# Recognition of a pyrin domain by a helical minibinder

The surface covered by the binder consisted of an exposed loop and the helices around it, on a pyrin domain-containing protein from Protacanthopterygii. Every structure and binding outcome described here was computed rather than measured.

Target sequence: MGISSDELLAILDELGAAEVKRFQWYLNKGVLEGFPSIPKGRLEDKDRTDIVDTMVQAYNLDGAVTITVEILKKMNQNSLAGKLQENL

Starting binder, 92 residues: DSYYSLLIYYYNKGPDGPRIFYNTYLNSLSLYDDSEDSLRLVGRPIRFLQRFYRRLSRLPSSRRVRRFKRAALRALVVYRRRYRRIRRRLAQ

A model of the two together, with the target as the first chain:
């Protein structure tokens, strides 16, 4: 199952600007206990590419996908979440 | 609930699960600065890891469970150290 950083970025590109801000908010707040949250300083004024890179740095690619699925579910973006879950 | 899900996630990584678990915590430390936000975020893993260690201690002992326990303790050491450092710098 070959989820790449490019595929993760493609998912984030489906989100509008307000939705990306909400996604960043969840990364800072935390959605899975036991996965360390990302500080605001790493998220503020960052584009979607930077967000992907930061998640991969924190969680590795596999963990970044897991976190993204959970955040998308919290955002009621269930179609996008399902797209990623099919590749897990 | 969340402890069980986390254990299953890392257990499914195979024998390297405990190492991957520890490395996630270690890698995340590189993201923190000397801000109030970072202090708050470092504090959460400390409380979580303490509870996780206690939950692991209730499981039948096995090599993998013991490795998860050691990984949790190692993560606690580095997170407590970082927490104290950030707190000191914010007080300055």
């Amino acid at each position: 199952m070959g989820i790449s950083s490019d595929e993760l970025l493609a998912i984030l590109d489906e989100l509008g600007a307000a939705e990306v801000k909400r996604f960043q908010w969840y990364l800072n707040k935390g959605v899975l206990e036991g996965f360390p949250s990302i500080p605001k300083g790493r998220l503020e004024d960052k584009d979607r590419t930077d967000i992907v890179d930061t998640m991969v740095q924190a969680y590795n690619l596999d963990g970044a996908v897991t976190i993204t699925v959970e955040i998308l579910k919290k955002m009621n973006q269930n179609s996008l979440a399902g797209k990623l879950q099919e590749n897990l | 609930d969340s402890y069980y899900s986390l254990l299953i996630y890392y257990y499914n990584k195979g024998p390297d699960g405990p190492r991957i678990f520890y490395n996630t915590y270690l890698n995340s430390l590189s993201l923190y600065d000397d801000s109030e936000d970072s202090l708050r975020l470092v504090g959460r893993p400390i409380r979580f890891l303490q509870r996780f260690y206690r939950r692991l201690s209730r499981l039948p002992s096995s090599r993998r469970v013991r490795r998860f326990k050691r990984a949790a303790l190692r993560a606690l050491v580095v997170y407590r150290r970082r927490y104290r450092r950030i707190r000191r710098r914010l007080a300055q």

The target's loop, from Glu33 to Pro39, offered both nonpolar side chains and backbone groups available for hydrogen bonding. The binder's first three helices gathered around it, with binder Leu31 lodged among target Ile38, Pro39, Arg42, Thr54, Gln57 and Ala58. All mutations were made in the binder, each trial starting from the best design so far, called the parent.

## Trial 1

Asparagine in place of Asp16 and glutamine in place of Ile20 raised predicted affinity, and this variant became the parent. Neither helix 2 position held a steady target contact before or after, and binder Tyr9 lost its hydrogen bond to target Asp62, so the contacts left the gain unexplained.

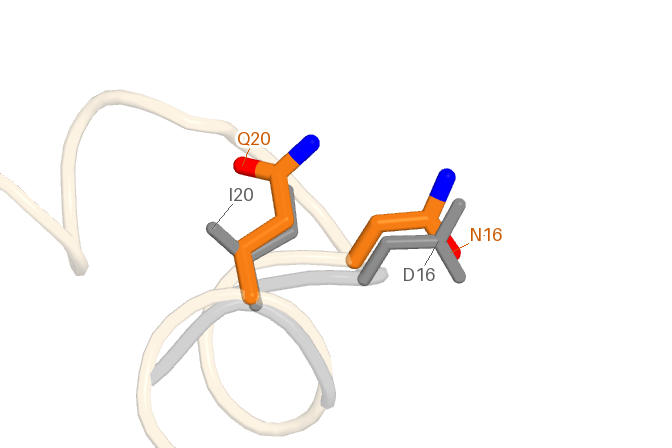
Asn16 and Gln20, with old side chains gray and new ones orange; target residues, blue in other close-ups, were too distant to draw. Dashes in these pictures mark polar contacts in a single prediction; the discussion ignores those that don't recur across predictions.

## Trial 2

With tyrosine in place of Leu6, serine of Thr24, glutamate of Arg40 and glutamine of Leu41, the predicted hold was far weaker. Leu41, in helix 3, had rested against target Ser37, Ile38 and Pro39; glutamine instead hydrogen-bonded to target Asn28 and Ser37. Polar bonds may have repaid the lost packing poorly, although no mutation was isolated.

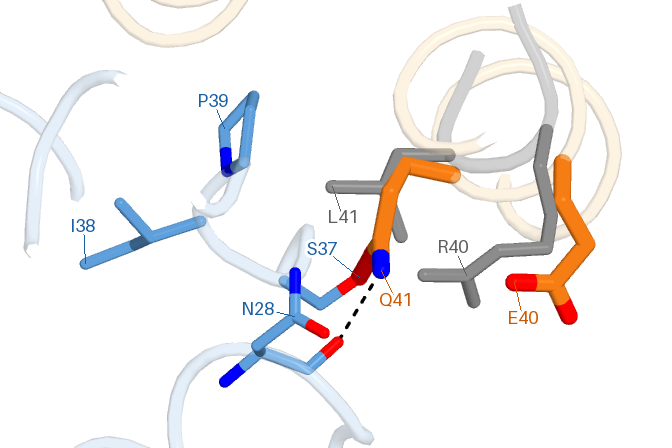
Gln41 and Glu40, with target Asn28, Ser37, Ile38 and Pro39.

## Trial 3

Modelling leucine in place of Arg82 gave essentially unaltered binding, and the parent was retained. Neither side chain engaged the target from this helix 4 position.

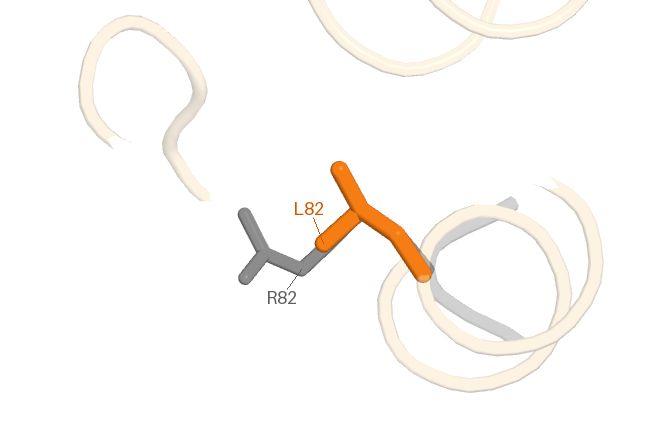
Leu82, with no target residue near enough to draw.

## Trial 4

With proline in place of both Leu6 and Arg51, histidine of Leu31 and methionine of Leu41, the predicted grip was far looser. His31 lost leucine's contacts with target Ile38, Thr54 and Gln57, whereas Met41 preserved the packing at its position. The prolines, lacking a backbone amide hydrogen, may also have disturbed helices 1 and 3.

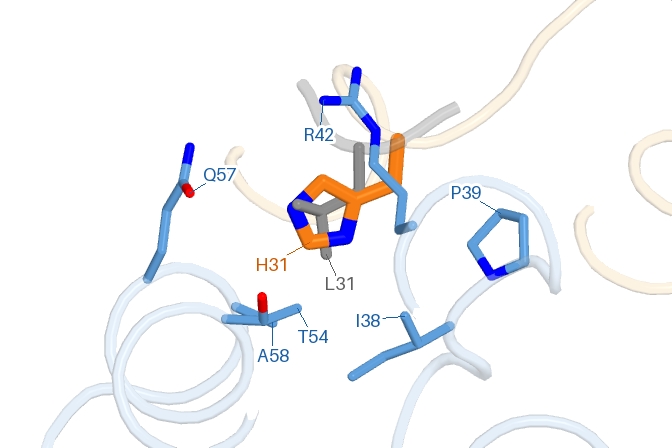
His31, with target Ile38, Pro39, Arg42, Thr54, Gln57 and Ala58.

## Trial 5

Arginine in place of Tyr10, Ser30 and Leu31, with leucine in place of Tyr79, sharply lowered predicted affinity. No reliable bound arrangement emerged. Burying a charge where Leu31 had sat was a plausible but unproven cause.

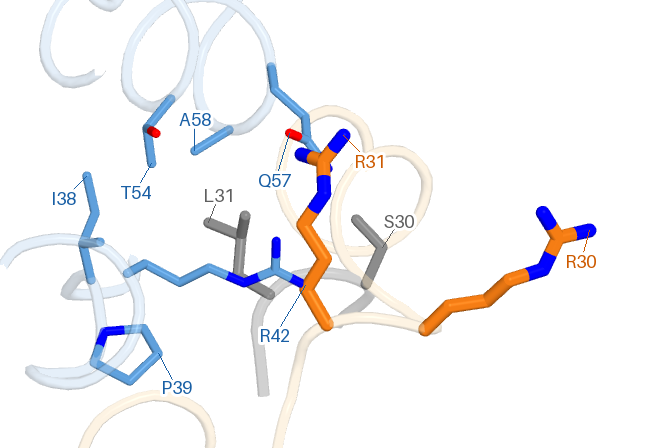
Arg30 and Arg31 laid onto the parent's pose, with target residues including Ile38, Arg42 and Gln57.

## Trial 6

With arginine in place of Ser2, tryptophan of Ser28, histidine of Tyr32 and lysine of Arg40, the computed hold was much weaker. The binder's placement became uncertain. The small Ser28 had fitted against target Pro36 and bonded to the target's Ala58 backbone, where tryptophan perhaps lacked room.

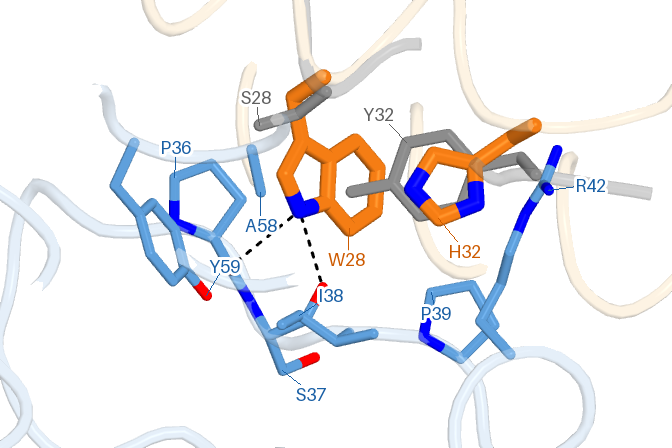
Trp28 and His32, with target residues including Pro36, Ser37, Pro39 and Ala58.

## Trial 7

The prediction for isoleucine in place of Leu31 was impaired binding. Isoleucine still met target Ile38, Pro39 and Ala58, but lost Thr54, Gln57 and Arg42, including the hydrogen bond from the binder's backbone to that arginine. Since the two residues are isomers, this helix 2 site apparently selected for shape as well as hydrophobicity.

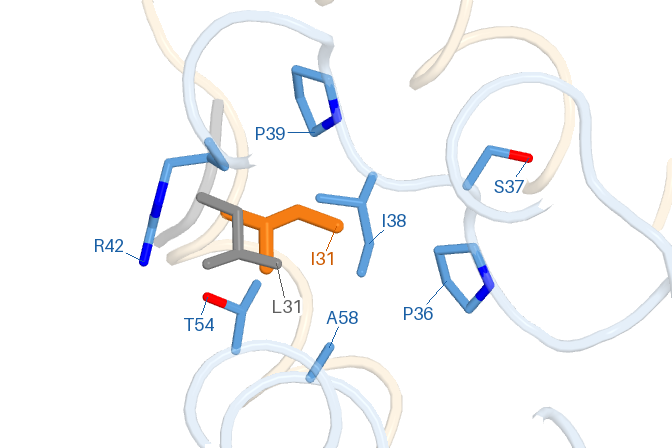
Ile31, with target residues including Ile38, Pro39, Arg42 and Ala58.

## Trial 8

With isoleucine in place of Leu6, glutamine of Tyr32, valine of Leu41 and leucine of Phe48, the modelled grip loosened. Gln32 lacked tyrosine's bond to the target's Ser37 backbone, Val41 only grazed the loop, and Leu48 missed target Gly34. Together, the smaller side chains probably covered the loop less well.

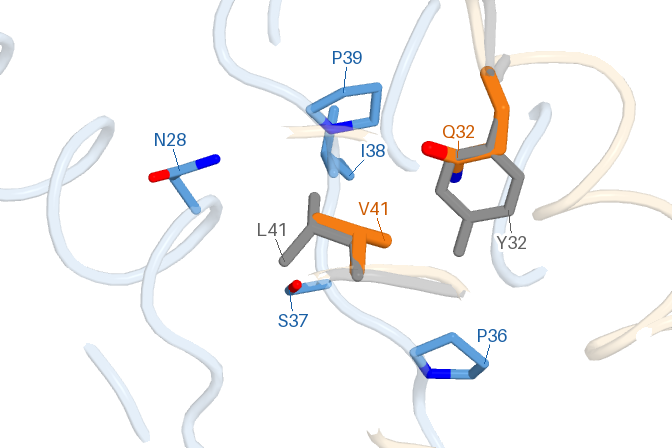
Val41 and Gln32, with target Asn28 and Pro36 through Pro39.

## Trial 9

Valine in place of Leu6, histidine of Tyr10, isoleucine of Tyr25 and arginine of Tyr32 sent predicted affinity far down. All four original residues had touched the target's loop, Tyr10 only lightly. The complex was too uncertain for new contacts to be read.

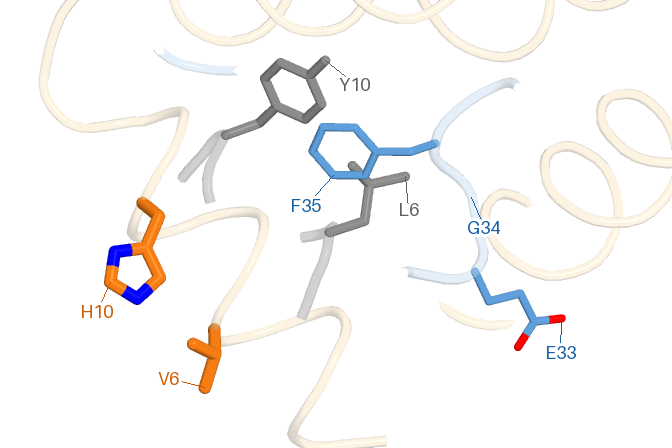
Val6 and His10 laid onto the parent's pose, with target Glu33, Gly34 and Phe35.

## Trial 10

With tryptophan in place of Tyr25, the predicted hold was far weaker. Both rings lay against target Gly34 and Pro36 from helix 2, but only tyrosine hydrogen-bonded to the Gly34 backbone. The missing hydroxyl, the bulkier ring or both could have been responsible.

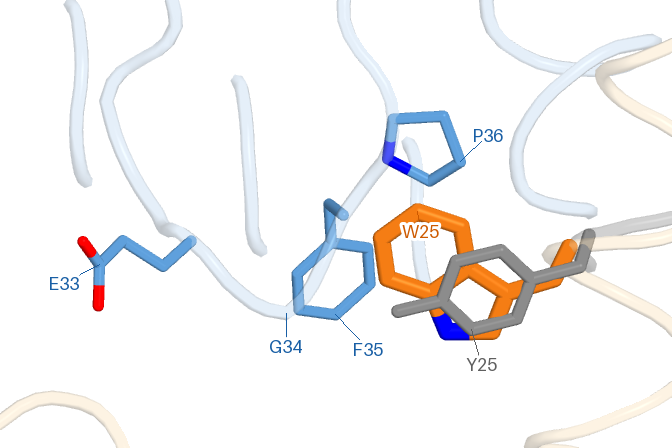
Trp25, with target Glu33 through Pro36.

## Trial 11

Phenylalanine in place of Tyr9 left modelled binding about the same, and was not kept. This helix 1 position lost its packing against target Phe35 and its bond to target Gly63. Binder Leu7 and Tyr10 settled against that phenylalanine instead, possibly compensating.

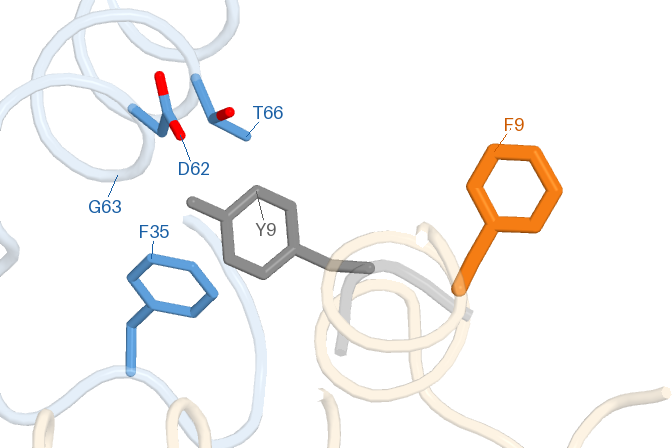
Phe9, with target Phe35, Asp62, Gly63 and Thr66.

## Trial 12

With histidine in place of Ser2, phenylalanine of Ser38, serine of Leu41 and asparagine of Phe48, the computed grip was much looser. Ser41 gave up all of leucine's packing against the target's loop, and Phe38 supplied no replacement. Binder Tyr25 also lost its bond to target Gly34, so several losses may have combined.

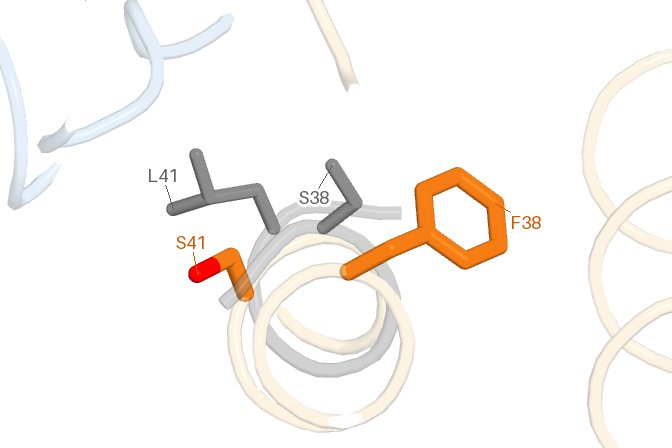
Ser41 and Phe38, with the parent laid onto the new pose and no target residue near enough to draw.

## Trial 13

Tyrosine in place of both Ser2 and Asn12, serine of Thr24 and asparagine of Leu41 greatly reduced predicted affinity. The binder could not be placed with confidence. As in trials 2 and 12, a polar residue at position 41 accompanied a large loss, suggesting that target Ile38 and Pro39 needed nonpolar cover.

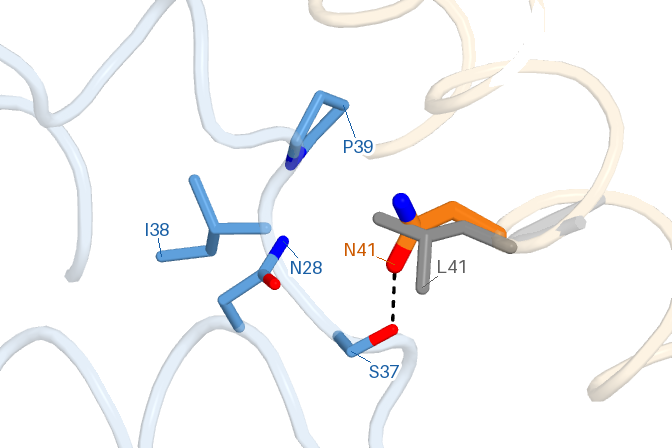
Asn41, with target Asn28, Ser37, Ile38 and Pro39.

## Trial 14

With valine in place of Asn27, glutamate of Asp37, phenylalanine of Leu41 and proline of Arg51, the modelled hold weakened. Phe41 maintained the loop packing, and Glu37 kept the bond to target Lys40 but lost that to target Asn28. This loss, proline within helix 3 or shifted helix 1 contacts might have contributed.

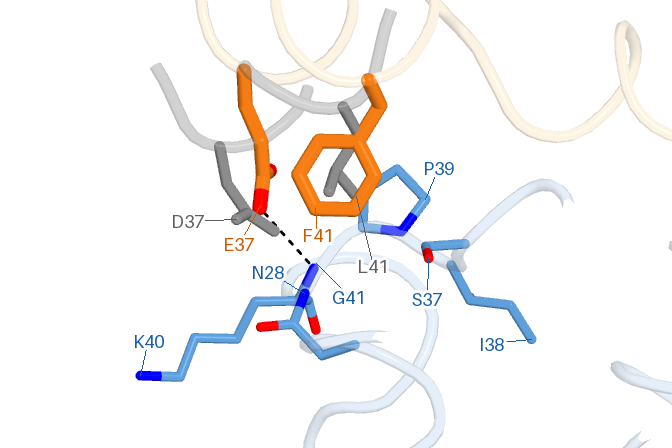
Phe41 and Glu37, with target Asn28 and Ser37 through Gly41.

## Trial 15

The prediction for proline in place of Ser2 was improved binding, making this variant the parent. Both residues merely brushed target Glu33, so contacts did not explain the gain. Proline is often well accommodated at the start of a helix and may have steadied helix 1.

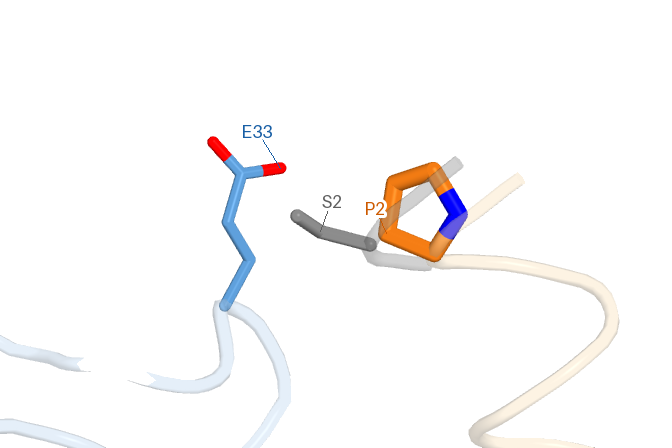
Pro2, with target Glu33.

## Trial 16

With tyrosine in place of Pro2, arginine of Ser30, glutamate of Asp37 and alanine of Gly43, the predicted grip was looser. Arg30 lost serine's hydrogen bond to target Gln57, while Glu37 retained aspartate's partners. Removing the beneficial proline may also have mattered.

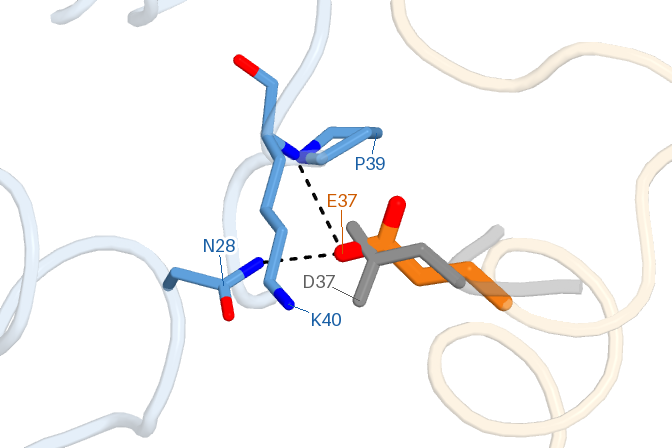
Glu37, with target Asn28, Pro39 and Lys40.

## Trial 17

Asparagine in place of Pro45, arginine of both Gln50 and Leu73, and leucine of Arg82 raised predicted affinity, and all were carried forward. Only position 45 touched the target, meeting its Pro36 before and after. Binder Asn27 gained a backbone hydrogen bond to target Gln57, while binder Tyr25 lost its bond to target Gly34, which thus appeared dispensable here. Removing proline may have regularized helix 3, but that mutation was not tested alone.

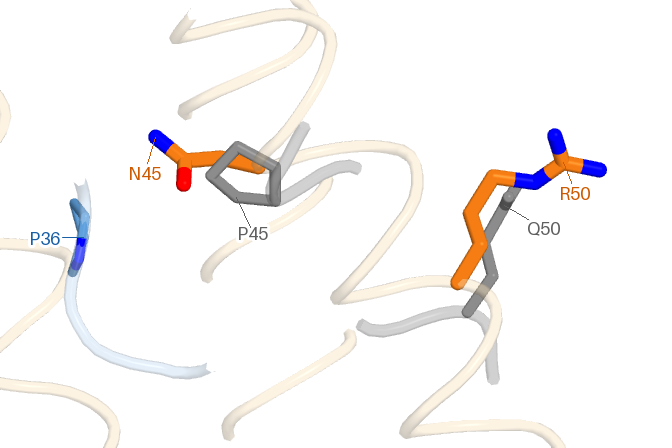
Asn45 and Arg50, with target Pro36.

## Trial 18

With arginine in place of Leu31 and leucine in place of Asn45, the computed hold was far weaker. Leu45 kept contact with target Pro36 and added Gly34, whereas Arg31 lost target Ile38 and the backbone bond to target Arg42. A charge in leucine's niche seemed the likelier cause.

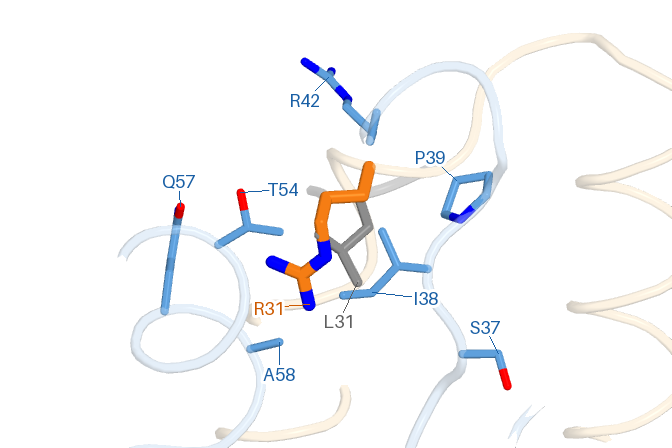
Arg31, with target residues including Ile38, Pro39, Arg42 and Ala58.

## What the target favored

The best design came from trial 17, and its predicted binding was far better than the starting binder's. It carried Pro2, Asn16, Gln20, Asn45, Arg50, Arg73 and Leu82.

Final sequence: DPYYSLLIYYYNKGPNGPRQFYNTYLNSLSLYDDSEDSLRLVGRNIRFLRRFYRRLSRLPSSRRVRRFKRAARRALVVYRRLYRRIRRRLAQ

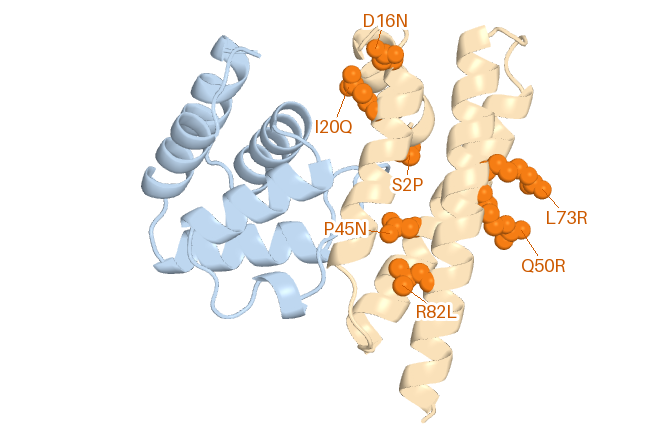
The final complex, with target pale blue, binder pale orange and side chains differing from the start as orange spheres.

The predictions favored preserving the central contacts and making changes at or beyond the interface's edge. Single mutations gave the clearest preferences: leucine over isoleucine at binder position 31, against target Ile38 and Pro39; tyrosine over tryptophan at 25, against target Gly34 and Pro36; and proline over serine at 2. Combined mutations suggested keeping nonpolar Leu6 and Leu41 and aromatic Tyr32 and Phe48 on the binder to cover the loop, with its short polar Ser30 and Asp37 bonding to target Gln57 and Asn28, respectively.

Less conclusively, because other mutations accompanied them, the predictions disfavored polar or charged residues at binder positions 31 and 41, bulk at 28, and proline in the body of a helix.